Engineer: A serine sits among the phenylalanines and leucines at the binding site of this target, an outer membrane beta-barrel protein from a Pseudobdellovibrionaceae bacterium.

The target sequence is: MKHLLLSALLVGSVFTVQAAHADDFGLEVGFRQQSGTLDATGVTAKSQSGYQLGVSGFFPFQGNLGLRSGFFYVNRPLAVDVDAGGGDAKISLTYFEVPLALAYKFEDYASVFGGVALSINLDKTYDGNGILKGQKVDDVKSPVLPLILGASFKFAPQMGTSVFFESFGGEAAKGLKDFKAVGANLVIYFE

The starting minibinder is: DKYERNLYKFIIFHYFGLRILKSMLLYKKVKDSDDDDDDDVADDIKKLLFKNIFSLFSFAANA

In silico complex, binder last:
């Protein structure tokens, strides 16, 4: 007990000192235009607006080069229309996502980043009508590994924006593939 | 060495993130159960989840 308590105090003390030097942790909240493909005859996937929120960090390892990471709650919705009519639906897959992207900072106000994310499914919803009533989302894949490209811009001492494009070509669920998105986040930097 | 400090920040940040993930997966598992008496367990997992989120925010704000 005494050793564990002492270790916690030492970690806390080191953590406090290091916190004074961490400029690039931020809260991110934004939205995305999500698209995808249905591998089924007679239906068409339509893009939908989704959202994400989370926390991000920059971890330098060589000059201006570092690792961008974070933890995001990501909503990836799609609409489904029957080509001949008679029904529509909305699918929504929600994920916990850990980006692991290489990032390069230009000065203190801009960066670009590219890499992958580990995205773990947390929830699925389906709401269909007409001939699509009673269907469901089967065989949700988890984890999935989207490719991510983006940039961030700090336009105020505590505020910025990030913009991104993401893509993964595999299945997100049975018959649901080729997820792509573009999006933007407001970033509120911690000091 | 500053790279060593950045490694510790990386490890601690992801430690809190993994605790959040574990809480979310546990909530999902309980929610997907057909056992109706799990509502109290689900509420306890929600409280744990929010505690872990608060811990991550506290670390990020002080890092």
């Amino acid at each position: 007990m005494k050793h564990l308590l002492l270790s916690a105090l030492l970690v806390g003390s080191v953590f406090t000192v290091q916190a004074a030097h961490a400029d690039d942790f931020g809260l991110e909240v934004g939205f995305r235009q999500q698209s995808g493909t249905l591998d089924a005859t007679g239906v068409t996937a339509k893009s939908q607006s989704g959202y994400q929120l989370g926390v991000s960090g920059f971890f330098p390892f060589q000059g201006n080069l570092g690792l961008r990471s974070g933890f995001f709650y990501v909503n990836r919705p799609l609409a489904v229309d029957v080509d001949a009519g008679g029904g529509d639906a909305k699918i929504s897959l929600t994920y916990f996502e850990v980006p692991l992207a290489l990032a390069y900072k230009f000065e203190d106000y801009a960066s670009v980043f590219g890499g992958v994310a580990l995205s773990i499914n947390l929830d699925k919803t389906y709401d269909g009508n007409g001939i699509l009533k009673g269907q469901k989302v089967d065989d949700v894949k988890s984890p999935v590994l989207p490719l991510i490209l983006g940039a961030s811009f700090k336009f105020a001492p505590q505020m910025g924006t990030s913009v991104f494009f993401e893509s993964f070509g595999g299945e997100a669920a049975k018959g649901l593939k080729d997820f792509k998105a573009v999006g933007a986040n407001l970033v509120i930097y911690f000091e | 060495d500053k790279y060593e400090r950045n490694l510790y920040k990386f490890i601690i940040f992801h430690y809190f993130g993994l605790r959040i993930l574990k809480s979310m997966l546990l909530y999902k598992k309980v929610k997907d159960s057909d056992d109706d008496d799990d509502d109290d367990v689900a509420d306890d997992i929600k409280k744990l989840l929010f505690k872990n989120i608060f811990s991550l925010f506290s670390f990020a704000a002080n890092a």

How do they meet?

Analyst: Every structure and every effect on binding described here is predicted by computation, not measured. That serine, the target's S69, forms a hydrogen bond with binder H14. Around it, the binder's first helix lays F10, F13, L21 and M24 across the barrel's hydrophobic strands, while its second helix covers target F25, L27, V55 and F190.

Engineer: What happens with F10V and A60R in the binder?

Analyst: The mutant scores below the starting design, which remains the incumbent. Originally, binder F10 rests on target F59 and L67, and binder A60 on target F25 and F190. The mutant has no reliable placement, so its contacts are unknown. Valine offers less surface and arginine brings a charge among aromatic rings, so either edit could be responsible.

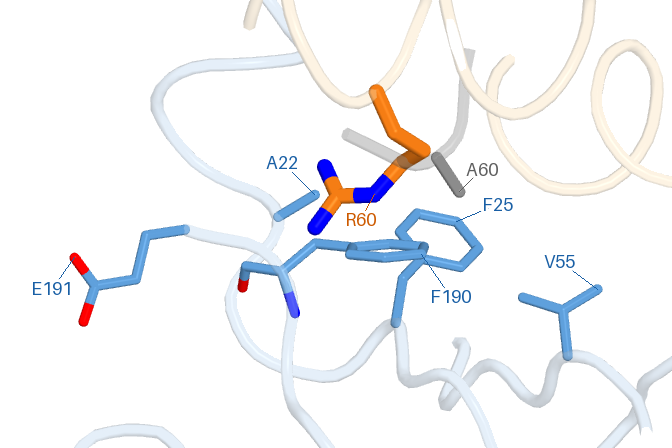
A60R is overlaid on the earlier pose near target F25, V55 and F190, with the old side chain gray, the new one orange and target residues blue. These views use one predicted model apiece and draw its polar contacts as dashes; only those that persist from model to model count as bonds in the text.

Engineer: How about I20L with L56I?

Analyst: It scores about level with the incumbent and is not kept. In the first helix, L20 settles against target F96, which isoleucine only grazes. In the second, I56 keeps target V55 and adds F71. Elsewhere, binder K9 gains a salt bridge to target D23 and binder A61 meets target F190, while binder H14 loses target F59. These conservative swaps rearrange contacts without a net predicted benefit.

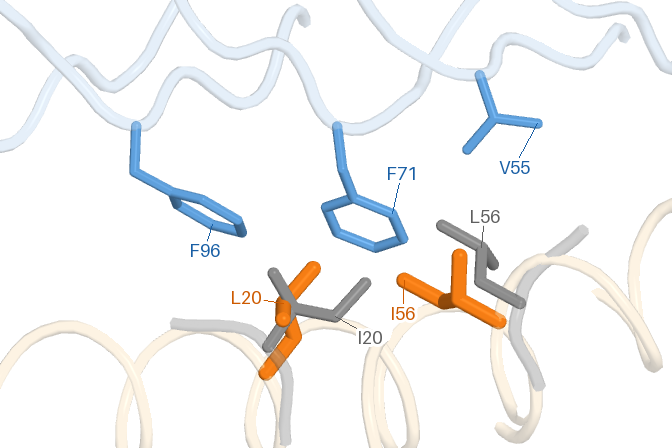
L56I and I20L are shown with target V55, F71 and F96.

Engineer: What does G17T do?

Analyst: That mutant scores far below the incumbent. Binder G17, in the first helix, only brushes target F71 and F96, and with threonine no dependable complex emerges. Glycine has no side chain, so its slight contact may mean that the helix passes too close to those rings to fit one.

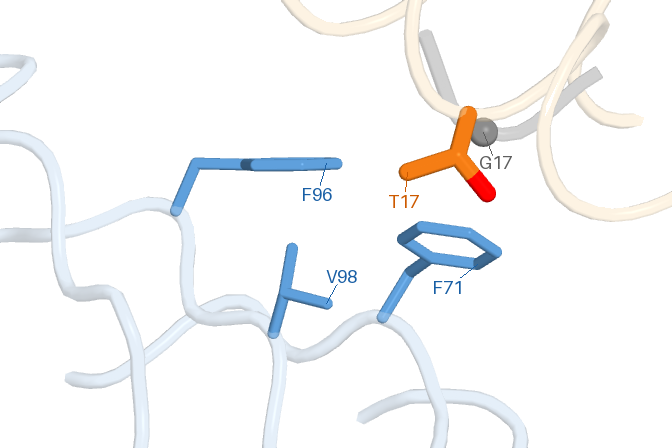
G17T is overlaid on the earlier pose beside target F71, F96 and V98.

Engineer: And K2H together with N6T?

Analyst: This pair scores above the incumbent, and both edits carry forward. Binder position 2 has no consistent contact before or after. N6, early in the first helix, lies against target P60 and hydrogen-bonds to its backbone. T6 gives up that bond but touches both F59 and P60 on the target. Its methyl group plausibly suits this nonpolar spot, though neither edit is tested alone.

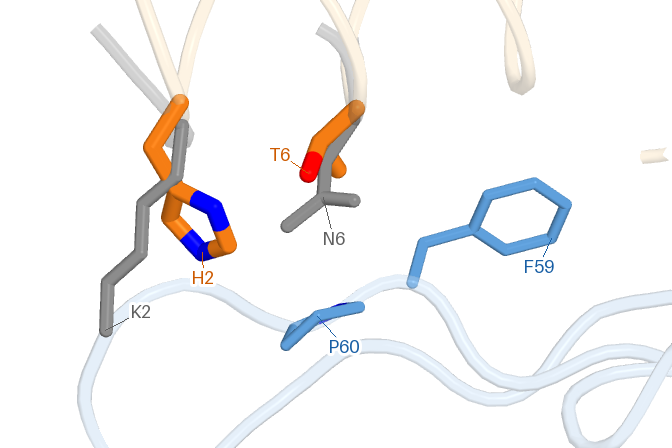
N6T and K2H are shown with target F59 and P60, the old binder overlaid on the new pose.

Engineer: What comes of F13Q and L25T?

Analyst: Together they score far below the incumbent. Binder F13 nestles among target F25, V55, F59, G70 and F71, while L25, farther along the same helix, meets target L122. The mutant cannot be placed with confidence. Putting a polar amide into that aromatic cluster looks costly, but threonine also removes hydrophobic surface and may share the blame.

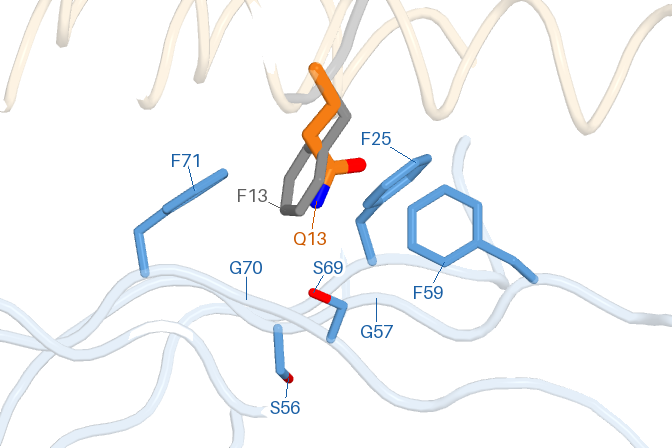
F13Q is overlaid on the earlier pose among target F25, F59, G70 and F71.

Engineer: Suppose the edits are F13Y, G17P, I20P and A61L.

Analyst: The result scores far below the incumbent. No trustworthy arrangement replaces the old one, in which binder F13 fills its cluster, G17 and I20 face target F96, and binder A61 touches target F190. Prolines interrupt backbone hydrogen bonding and probably distort the first helix. The tyrosine and leucine cannot be judged separately here.

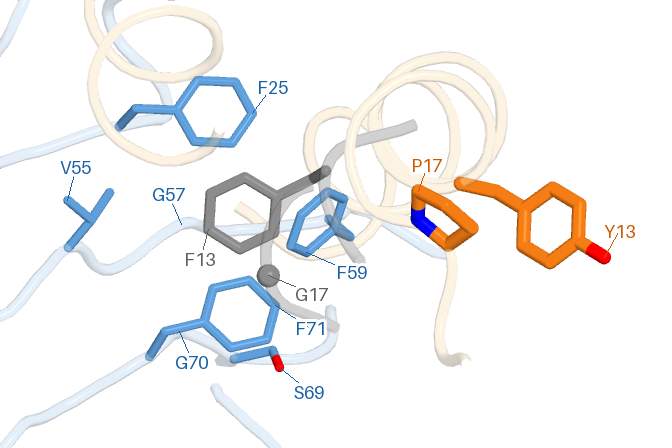
F13Y and G17P are overlaid on the earlier pose near target F25, F59, S69 and F71.

Engineer: What about G17A alone?

Analyst: It too scores far below the incumbent. Glycine's glancing contact with target F71 and F96 gives way to an uncertain placement. Alanine adds just a methyl group and normally favors a helix, so crowding at the interface is a likelier cause than poorer folding.

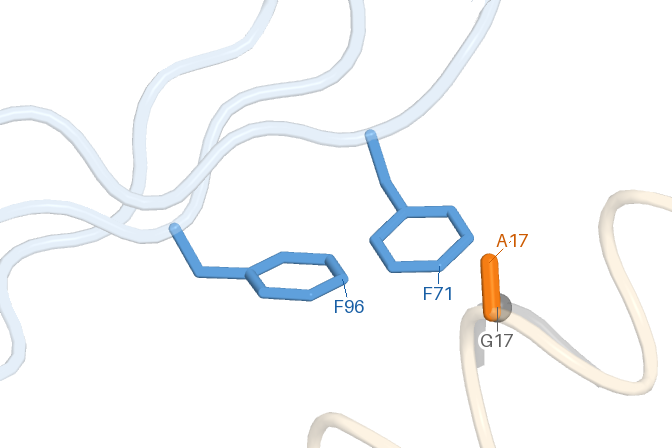
G17A is shown beside target F71 and F96.

Engineer: And G17V?

Analyst: With valine, the design scores far below the incumbent, and the prediction again finds no convincing way to seat it over target F71 and F96. Valine resembles threonine in shape but is nonpolar. Taken with alanine, this suggests that size matters here more than polarity.

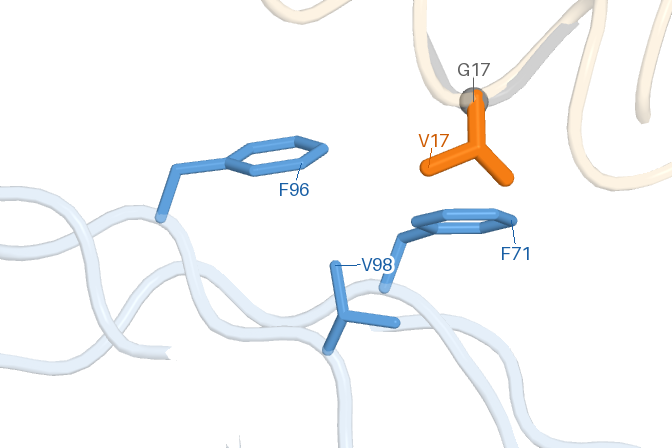
G17V is overlaid on the earlier pose next to target F71, F96 and V98.

Engineer: How does A63V fare?

Analyst: It scores below the incumbent. This is the binder's last residue, in a loop, and both alanine and valine lean on target F25. The contacts do not explain the drop.

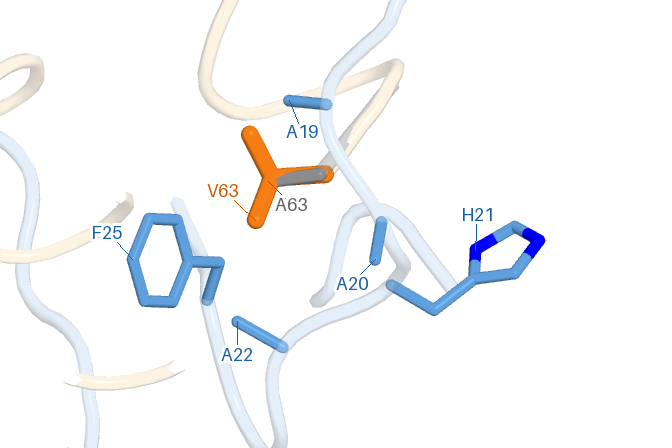
A63V is shown near target H21, A22 and F25, the old binder overlaid on the new pose.

Engineer: Where does A60M land?

Analyst: A60M scores above the incumbent and takes its place. From the second helix, methionine keeps alanine's contacts with target F25 and F190 and extends to target V55, which binder L56 no longer touches. As the only edit, it earns the credit. A long, flexible, nonpolar side chain probably fills space that alanine leaves open, without the charge that arginine brings.

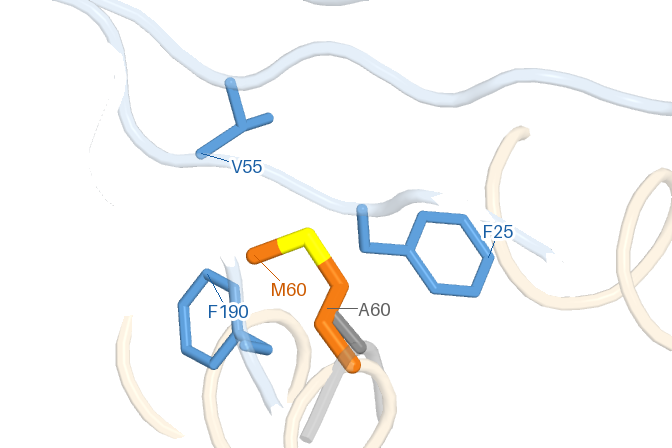
A60M is shown with target F25, V55 and F190.

Engineer: What is the effect of F10N?

Analyst: The mutant scores far below the new incumbent. Binder F10 spans target F59 and L67, whereas asparagine retains only F59. A short polar amide is presumably a poor cover for this greasy patch. That also makes F10V a plausible contributor to its pair's earlier decline.

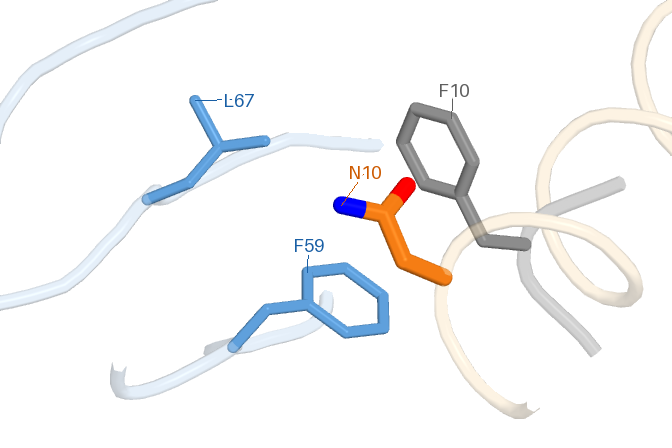
F10N is shown beside target F59 and L67.

Engineer: What about L21M with F59L, at the binder's own position 59?

Analyst: That combination scores below the incumbent. Binder M21 touches target F96 and I120 just as leucine does, and binder L25 now reaches target I120 too. In the second helix, however, L59 loses the phenylalanine's contact with target F25. The missing ring contact is a reasonable suspect, although the methionine may also cost something.

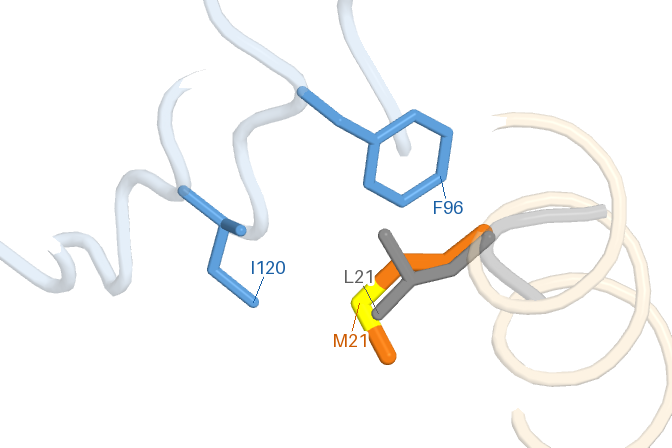
L21M is shown with target F96 and I120.

Engineer: How do K9M, F10L, F57Y and A61R do as a set?

Analyst: They score roughly even with the incumbent, which stays. Binder M9 trades a salt bridge with target D23 for nonpolar contact with target F25 and F59. Binder L10 still spans target F59 and L67. Binder Y57 leaves target L27 and V55 for F190, and binder R61 only skims target F190 and E191, where alanine sits against F190.

The whole binder also shifts. Its Y3 gains target Q62 and its L56 gains target F71, while its T6 loses target P60 and its F13 loses target V55. Gains and losses may cancel, so leucine at position 10 looks tolerable at least in this company.

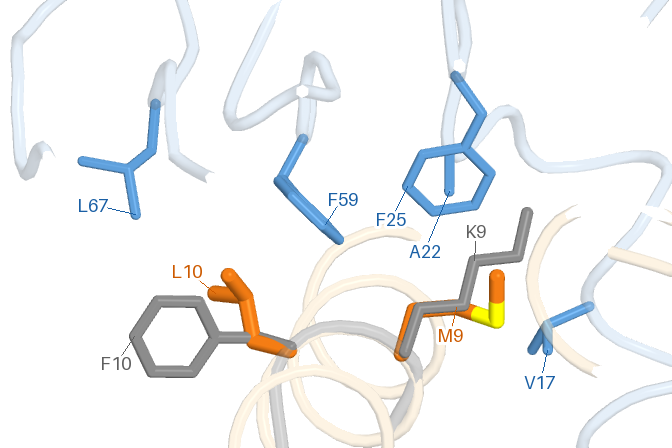
K9M and F10L are shown with target F25, F59 and L67, the old binder overlaid on the new pose.

Engineer: And F57L with M60A?

Analyst: This mutant scores below the incumbent. Binder F57 lies against target L27 and V55, but leucine makes only faint contact with those and with target F190. Binder A60 keeps target F25 and F190 and loses V55. Binder L56 picks up target V55 and F71, apparently without making up the difference. The decline fits methionine's earlier advantage, though the share due to F57L is unknown.

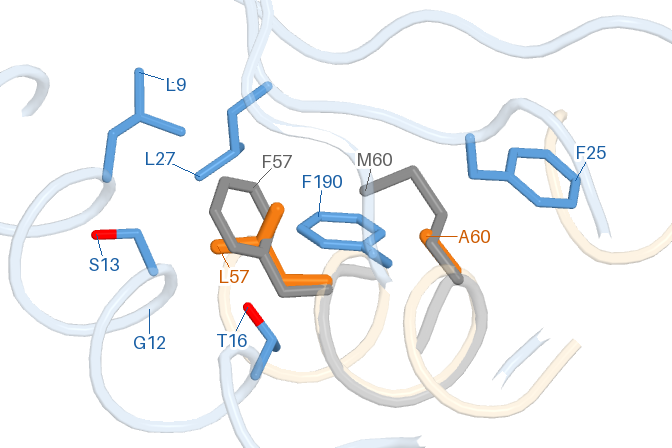
F57L and M60A are shown near target F25, L27 and F190, the old binder overlaid on the new pose.

Engineer: What happens with Y3H, K28R, K31R and A42K?

Analyst: The mutant scores above the incumbent, and all four edits are kept. Binder H3 hydrogen-bonds to the backbone of target F61, where the incumbent's tyrosine has no lasting contact. Binder R28 keeps lysine's contact with target L122 and adds a hydrogen bond to the backbone of target N121. Binder R31, replacing an unengaged lysine, bonds to the backbone of target L122 and forms a salt bridge with target D123. Position 42, in the second helix, has no stable contact either way.

Arginine's reach and multiple hydrogen-bond donors may help secure the edge of the site, but no single edit can be credited.

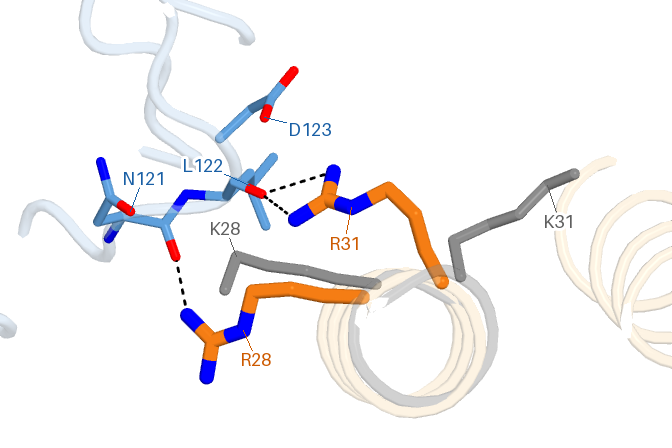
K28R and K31R are shown with target N121, L122 and D123, the old binder overlaid on the new pose.

Engineer: Which design is best overall?

Analyst: That last mutant, which carries K2H, Y3H, N6T, K28R, K31R, A42K and A60M. It scores far above the starting design, and its interface is predicted with confidence.

Its sequence is: DHHERTLYKFIIFHYFGLRILKSMLLYRKVRDSDDDDDDDVKDDIKKLLFKNIFSLFSFMANA

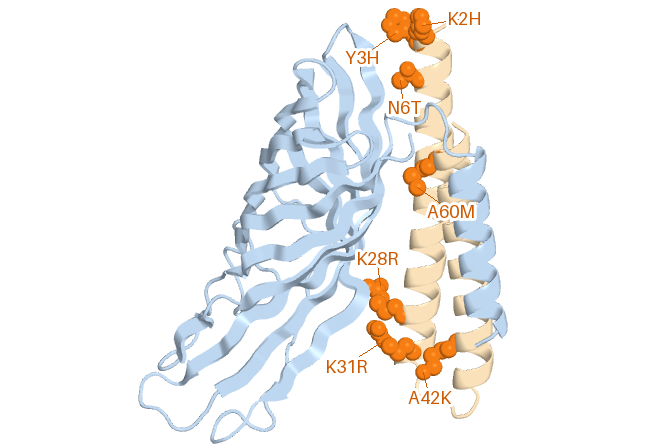
The final complex is shown with the target pale blue, the binder pale orange and the side chains that differ from the start as orange spheres.

Engineer: So what does this target want from a binder?

Analyst: The predictions favor a close-fitting hydrophobic face with polar contacts at its ends. On the binder's first helix, that means a large nonpolar residue at 10 for target F59 and L67, phenylalanine at 13 in the aromatic cluster, and glycine at 17 opposite target F71 and F96. Binder I20, L21 and M24 continue that face, and H14 bonds to target S69, though none is tested alone. On the second helix, they favor methionine at 60 and, less certainly, phenylalanines at 57 and 59. At the margins, the favored combinations include binder H3, T6, R28 and R31.

They argue against adding a side chain at 17, a small polar residue at 10 or valine at 63. On the weaker evidence of combined edits, they also disfavor glutamine at 13, arginine at 60 and prolines within the first helix.